# Editing a minibinder against an EF-hand protein

The surface this binder covers on its target, an EF-hand domain-containing protein from seed plants, is built from helices and their connecting loops. It mixes leucines, isoleucines and aromatic rings with charged side chains, many of them glutamates.

Target sequence: MGLTDDQVSSMKEAFNLFDADSDGKIAPSELGILMRSLGGNPTQAQLKAIIAEEKLTAPFDFQRFLDLMGKHLKAEPFDKLLRDAFQVLDKEGTGFIVVKELRHILTSIGEKLEPAEFDEWIREVDVGSDGKIKYEDFIARMVAK

The starting binder has 66 residues and meets the target with two helices: SIREIRMLREMDKLLKEIDKVENKMKEEIKKNEKPSDEDIKELKELYRKYIITKFKYYLYKYLFLN

Structure prediction before any mutation:
């Protein structure tokens, strides 16, 4: 089964994003980031194996990138991706996340969301009167879109 | 966007650090039959940061790329 038009379009967007000098080529060291931008989750060991199998020693063009993704990209299901994140935050396994705690984590740690960005997102989420999110309901809603 | 690139590069950095700690723990298992408590703690913290960064990346894409 070949790649869909939507998949090819997404791959072109990802390729263009990392083709910094616009020469139509991307370094093999960028393969992992490209795969992750498209929903893959390769380990460092898997990346080394792909690079060795494909003998990827020089910058690759878009057609080679398409071939690599068609052969090696294993996109993680979006619902699993979200659930894993919520479960890491929900240490007690309650099925809920406290909105104030989530806001703090997302606006204060690492590459930060702006508070206004979080506030925009939270308006789309059903927050209970107790200030908590039932995240399985949120995941189902995002997957349906 | 530049923020998307920064988040993806942060994830890549964290995965490389995770790989380094995992390899160190494999050597500790060979030598001492168990990994050190310090490396276990570091691995858990790195994984937590990675998952939070990945979650932020996908929320960002949902908010601004849909």
């Amino acid at each position: 089964m070949g790649l869909t038009d939507d998949q090819v379009s997404s791959m072109k967007e990802a390729f263009n994003l990392f083709d910094a000098d616009s020469d139509g080529k991307i370094a093999p060291s960028e393969l992992g980031i490209l795969m992750r931008s498209l929903g893959g989750n390769p380990t460092q060991a898997q990346l080394k194996a792909i690079i060795a199998e494909e003998k990827l020693t020089a910058p690759f063009d878009f057609q080679r990138f398409l071939d690599l993704m068609g052969k090696h990209l294993k996109a993680e299901p979006f619902d699993k991706l979200l659930r894993d994140a919520f479960q890491v935050l929900d240490k007690e396994g309650t099925g809920f996340i406290v909105v104030k705690e989530l806001r703090h984590i997302l606006t204060s740690i690492g590459e930060k969301l702006e508070p206004a960005e979080f506030d925009e997102w939270i308006r789309e989420v059903d927050v209970g009167s107790d200030g908590k999110i039932k995240y399985e309901d949120f995941i189902a809603r995002m997957v349906a879109k | 966007s530049i923020r998307e690139i920064r988040m993806l590069r942060e994830m890549d950095k964290l995965l490389k650090e995770i790989d380094k700690v995992e390899n160190k723990m494999k050597e500790e298992i060979k030598k001492n039959e168990k990994p050190s408590d310090e490396d276990i703690k570091e691995l858990k913290e790195l994984y937590r940061k990675y998952i939070i960064t990945k979650f932020k990346y996908y929320l960002y894409k949902y908010l601004f790329l849909n």

Every structure and binding outcome here comes from computation rather than experiment. Each candidate edits the best design so far, called the template, and is compared with it.

## Lys56Ala

Q: Binder Lys56, in helix 2, rests against target Leu106 and hydrogen-bonds to the backbone of Ile109 and Glu111. Does Lys56Ala leave binding intact?

A: Yes, predicted binding is essentially untouched, and the template stays. Alanine only grazes target Leu106, Glu111 and Leu113, suggesting that the lysine's hydrogen bonds are dispensable.

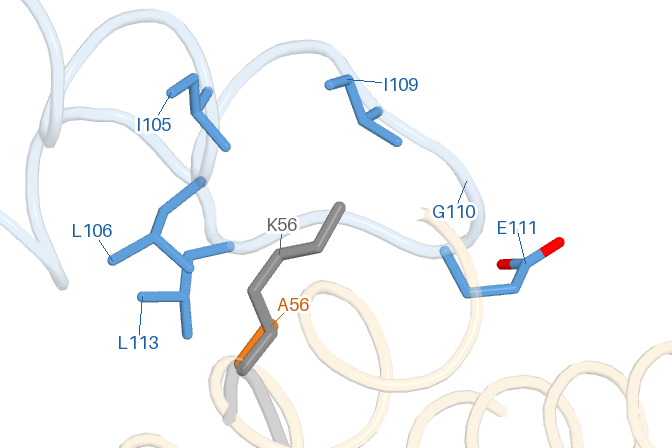
Lys56Ala, with the old side chain gray, the new one orange, and target residues including Leu106, Ile109 and Glu111 blue. The close-ups each come from a single predicted structure, whose polar contacts are dashed; the description keeps to bonds found in a majority of the models.

## Leu8Glu

Q: Binder Leu8, in helix 1, nestles among target Phe18, Ile33, Arg36 and Ser37. With Leu8Glu, does the candidate hold the target better or worse than the template does?

A: Worse, as predicted by the modelling, so leucine stays. No reliable bound structure emerges, but placing a charge in this largely greasy pocket is probably costly.

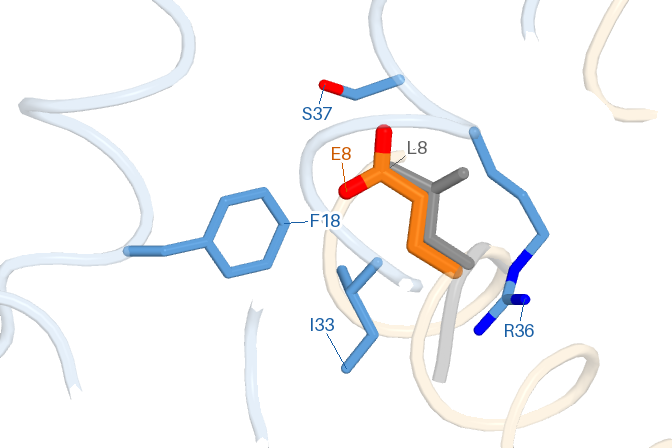
Leu8Glu with target Phe18, Ile33, Arg36 and Ser37.

## Leu63Val

Q: Binder Leu63, late in helix 2, leans on target Trp121. Is binding stronger or weaker with Leu63Val?

A: Neither; it is computed to be about equal, and the edit is dropped. Valine just brushes target Trp121 and Met142, while binder Phe64 picks up target Leu113 and Trp121, perhaps compensating.

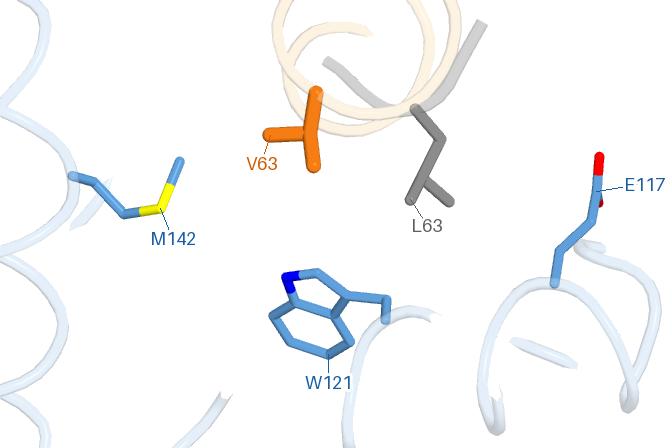
Leu63Val beside target Glu117, Trp121 and Met142.

## Asp19Glu

Q: Binder Asp19, in helix 1, touches target Gln44. Is this a worse binder after Asp19Glu?

A: No, it is predicted to bind about the same, so the template stands. The longer acid keeps both the charge and the Gln44 contact.

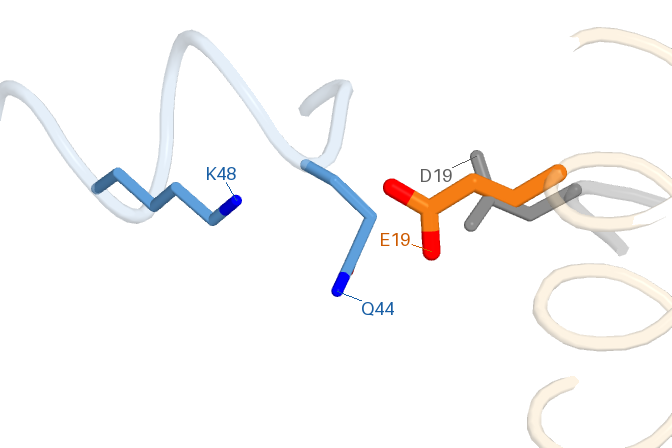
Asp19Glu near target Gln44 and Lys48.

## Tyr58Leu

Q: Binder Tyr58, in helix 2, lies against target Leu81. Does Tyr58Leu leave binding intact?

A: Yes, modelled binding is essentially unchanged, and tyrosine stays. Leucine reaches target Phe78, Leu81 and Leu82, but binder Lys54 loses its salt bridge to target Glu76, possibly offsetting the extra packing.

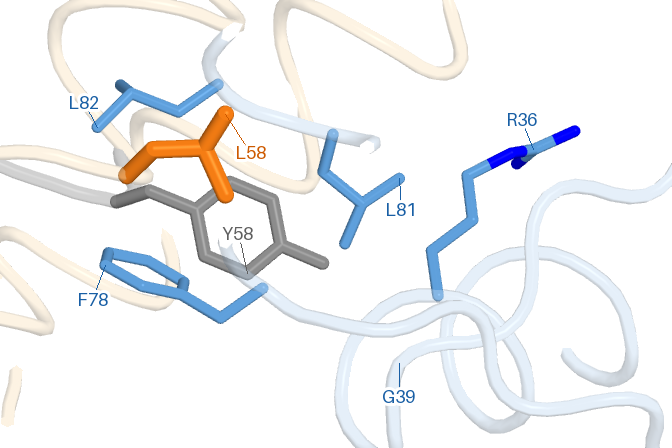
Tyr58Leu with target Phe78, Leu81 and Leu82.

## Tyr62Lys

Q: Binder Tyr62, late in helix 2, contacts target Met142. Does Tyr62Lys bind better or worse than the template?

A: Better, in the prediction, and this candidate becomes the template. Lysine keeps Met142, adds target Phe78 and Lys145, and hydrogen-bonds to the Lys145 backbone. Its flexible stem probably supplies packing while its amine reaches the end of the target chain.

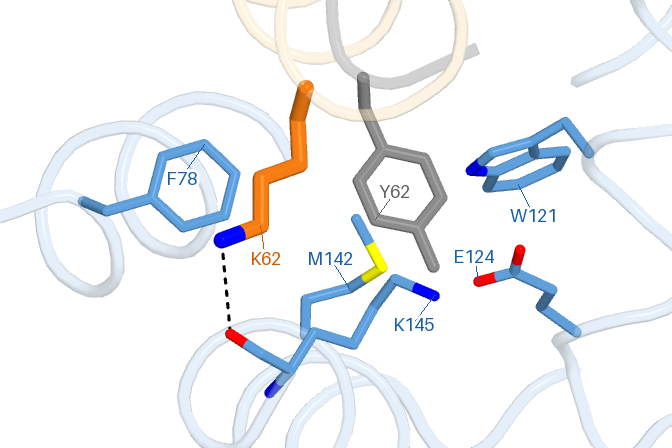
Tyr62Lys among target Phe78, Met142 and Lys145.

## Lys56Glu

Q: Binder Lys56 meets target Leu106 and the loop backbone at Ile109 and Glu111. Which word fits binding after Lys56Glu: stronger or weaker?

A: Weaker, by computation, so lysine stays. Glutamate retains Leu106 and a backbone bond to Glu111, whose salt bridge switches from binder Arg3 to Arg6. Since alanine is tolerated, the likely problem is negative charge beside an acidic loop.

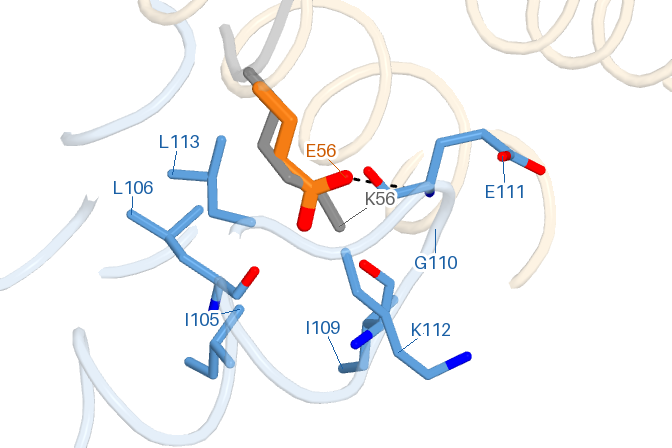
Lys56Glu against target Leu106, Ile109 and Glu111.

## Tyr58Arg

Q: In the current template, binder Tyr58 touches target Gly39 and Leu81 and hydrogen-bonds to the Arg36 backbone. Is the binder worse after Tyr58Arg?

A: No, it is predicted to bind better, and the edit joins Tyr62Lys in the template. Arginine lies along target Phe78 and Leu81. Leucine reaches these too without benefit, so contacts alone do not explain the gain.

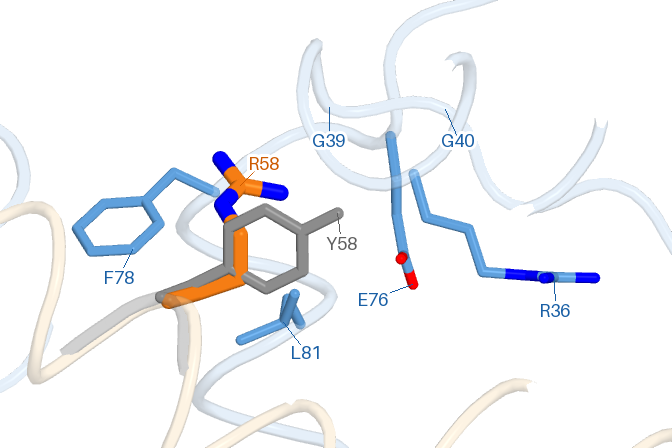
Tyr58Arg with target Arg36, Gly39, Phe78 and Leu81.

## Asp12Phe

Q: Binder Asp12, in helix 1, touches target Ile33 and forms a salt bridge with Arg36. Does Asp12Phe leave binding intact?

A: No, it severely impairs predicted binding and is discarded. The ring contacts target Phe18 and Ile33, but the salt bridge is gone. Binder Glu4 and Ile5 both lose target Leu17, and Ile5 also loses target Phe18. Replacing a paired charge with bulk seems to displace helix 1.

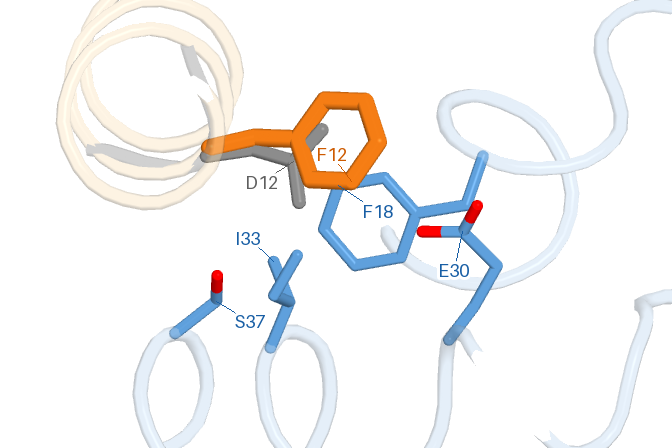
Asp12Phe, with the old binder laid onto the new pose, near target Phe18, Glu30, Ile33 and Ser37.

## Leu15Ala

Q: Binder Leu15, in helix 1, presses on target Arg36. Does Leu15Ala leave the binder gripping the target better or worse than the template?

A: Better, according to the model, and the edit is carried forward. Alanine hardly reaches target Arg36 or Gln44, but Arg36 gains packing from binder Met11 and a hydrogen bond from binder Tyr50. The smaller side chain may give the arginine room to settle.

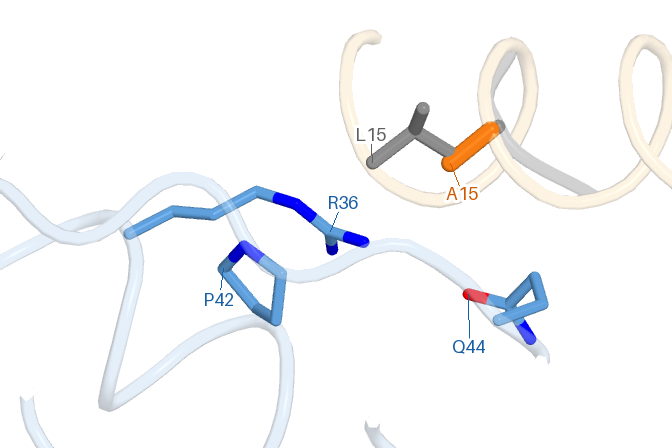
Leu15Ala beside target Arg36, Pro42 and Gln44.

## Lys54Arg

Q: Binder Lys54, in helix 2, pairs with target Glu76 and touches Leu81. Is binding stronger or weaker with Lys54Arg?

A: Neither; the prediction is about equal, and lysine stays. Arginine keeps both contacts, touches target Asn41 and hydrogen-bonds to the backbone of Gly39 and Gly40. Either positive side chain apparently serves.

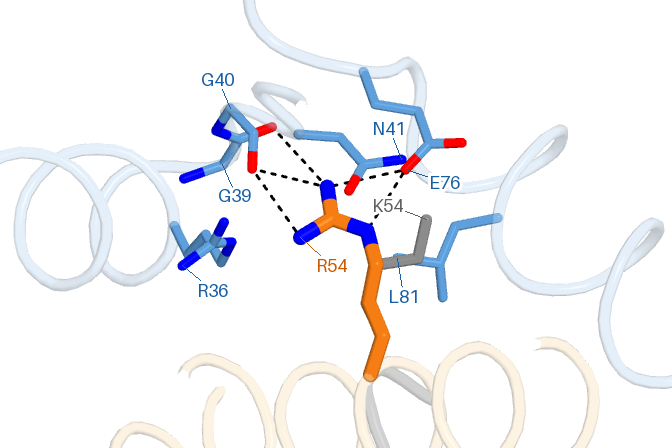
Lys54Arg among target Gly39, Gly40, Asn41, Glu76 and Leu81.

## Leu63Tyr

Q: Binder Leu63 still rests on target Trp121. Does Leu63Tyr make a worse binder than the template?

A: No, expected binding is about the same, so leucine remains. Tyrosine spans target Trp121 and Met142. With valine also tolerated, size seems to matter little here.

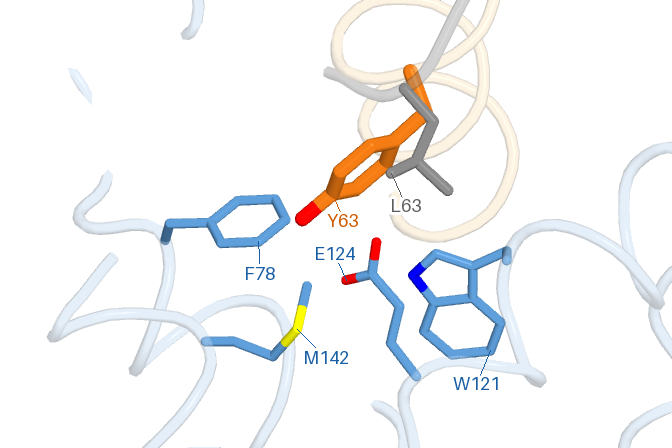
Leu63Tyr next to target Trp121 and Met142.

## Arg48Asp

Q: Binder Arg48, in helix 2, touches target Val88 and sits near the similarly charged Lys91. Does Arg48Asp leave binding intact?

A: Yes, computed binding is essentially untouched, and the template is kept. Aspartate holds on to Val88 and removes the like-charge pairing, which may therefore cost little.

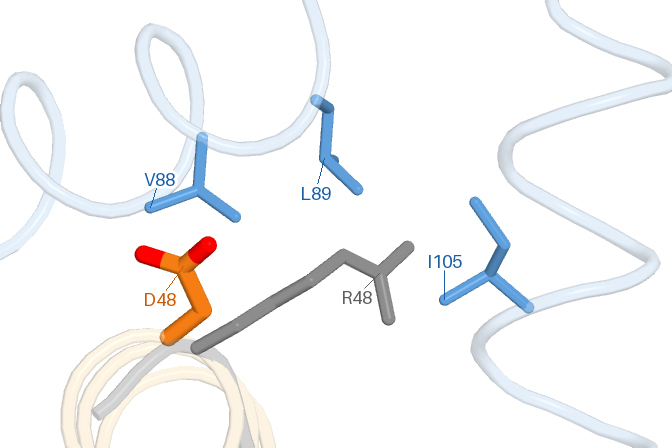
Arg48Asp with target Val88, Leu89 and Ile105.

## Arg58His

Q: Binder Arg58 lies along target Phe78 and Leu81. Is binding better or worse after Arg58His?

A: Neither; predicted binding looks about equal, and arginine stays. Histidine keeps Leu81 and hydrogen-bonds to the target's Arg36 backbone. Because histidine is usually neutral, a full positive charge is probably unnecessary here.

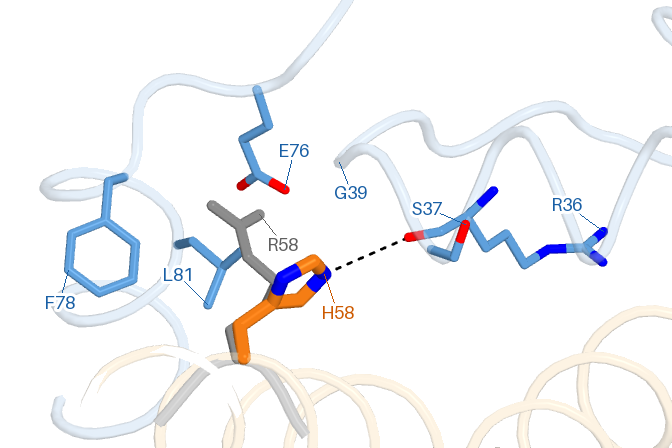
Arg58His near target Arg36, Phe78 and Leu81.

## Asp19Trp

Q: Binder Asp19 now has a salt bridge to target Lys48 alongside its Gln44 contact. Which describes binding with Asp19Trp: stronger or weaker?

A: Neither; it is modelled as about equal, and aspartate remains. Tryptophan lies against both residues, perhaps making up in packing for the lost charge pair.

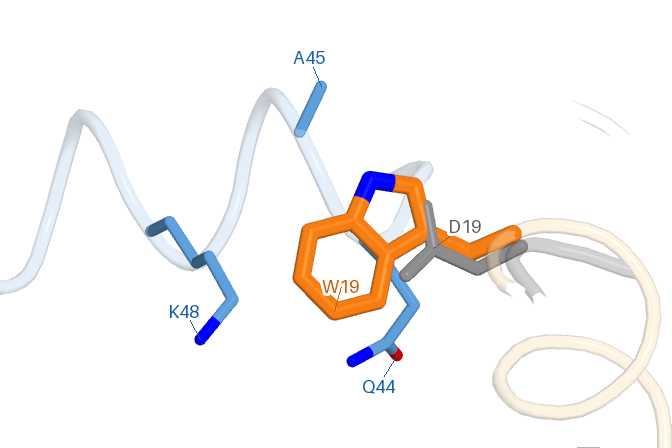
Asp19Trp beside target Gln44, Ala45 and Lys48.

## Ile52Met

Q: Binder Ile52, in helix 2, contacts target Leu89 and Ile105. Is this a worse binder after Ile52Met?

A: No, it is expected to bind about the same, and isoleucine stays. Methionine touches target Ala85, Val88 and Leu89, apparently an even trade of hydrophobic contacts.

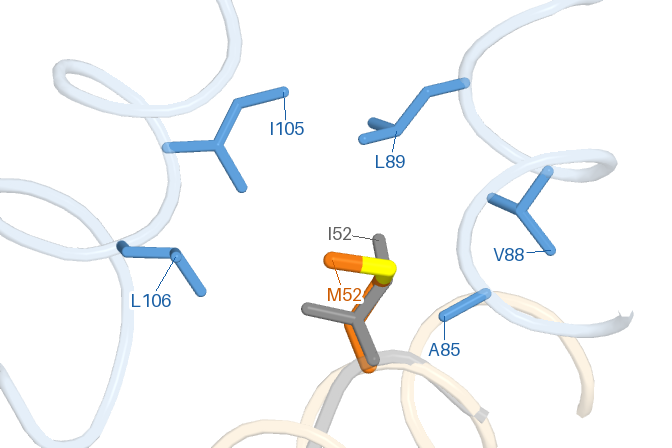
Ile52Met among target Ala85, Val88, Leu89 and Ile105.

## Tyr60Trp

Q: Binder Tyr60, in helix 2, sits against target Leu113. Does Tyr60Trp leave binding intact?

A: Yes, predicted binding is essentially unchanged, and the template stands. The larger ring meets the same leucine and finds no new partner.

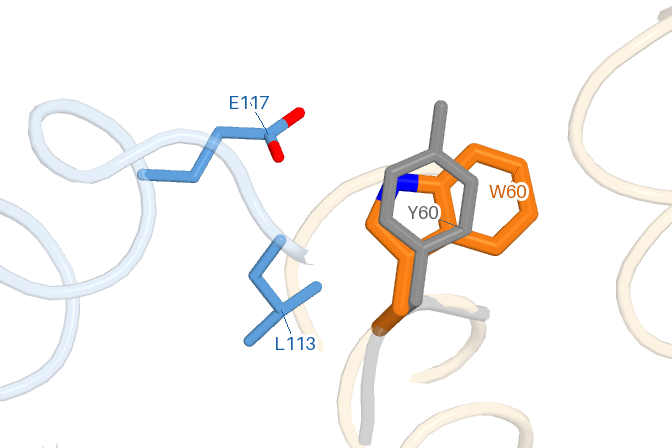
Tyr60Trp with target Leu113 and Glu117.

## Leu15Ala + Tyr58Arg + Tyr62Lys

The best design carries these three edits. It is predicted to bind far better than the starting binder, and its interface is modelled with confidence.

Final sequence: SIREIRMLREMDKLAKEIDKVENKMKEEIKKNEKPSDEDIKELKELYRKYIITKFKYRLYKKLFLN

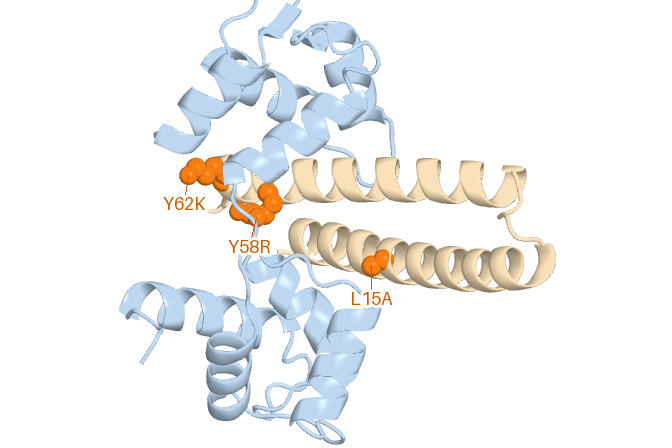
The final complex, with the target pale blue, the binder pale orange and the side chains of Leu15Ala + Tyr58Arg + Tyr62Lys as orange spheres.

## What this target wants from a binder

On binder helix 1, the predictions favor hydrophobic Leu8 against target Phe18 and Ile33, acidic Asp12 paired with target Arg36, and a small residue at position 15 beside that arginine.

On helix 2, binder Ile51, Ile52, Phe55 and Leu59 cover hydrophobic target residues including Ala85, Leu89, Leu106 and Trp121, though of these four binder positions only 52 is tested. The predictions favor lysine at 62 and arginine or histidine at 58. Binder positions 19, 48, 52, 54, 60 and 63 accept the substitutions tried without clear gain, even where contacts are added.

The changes to avoid, by these predictions, are glutamate at binder position 8 or 56 and a bulky hydrophobic ring in place of Asp12.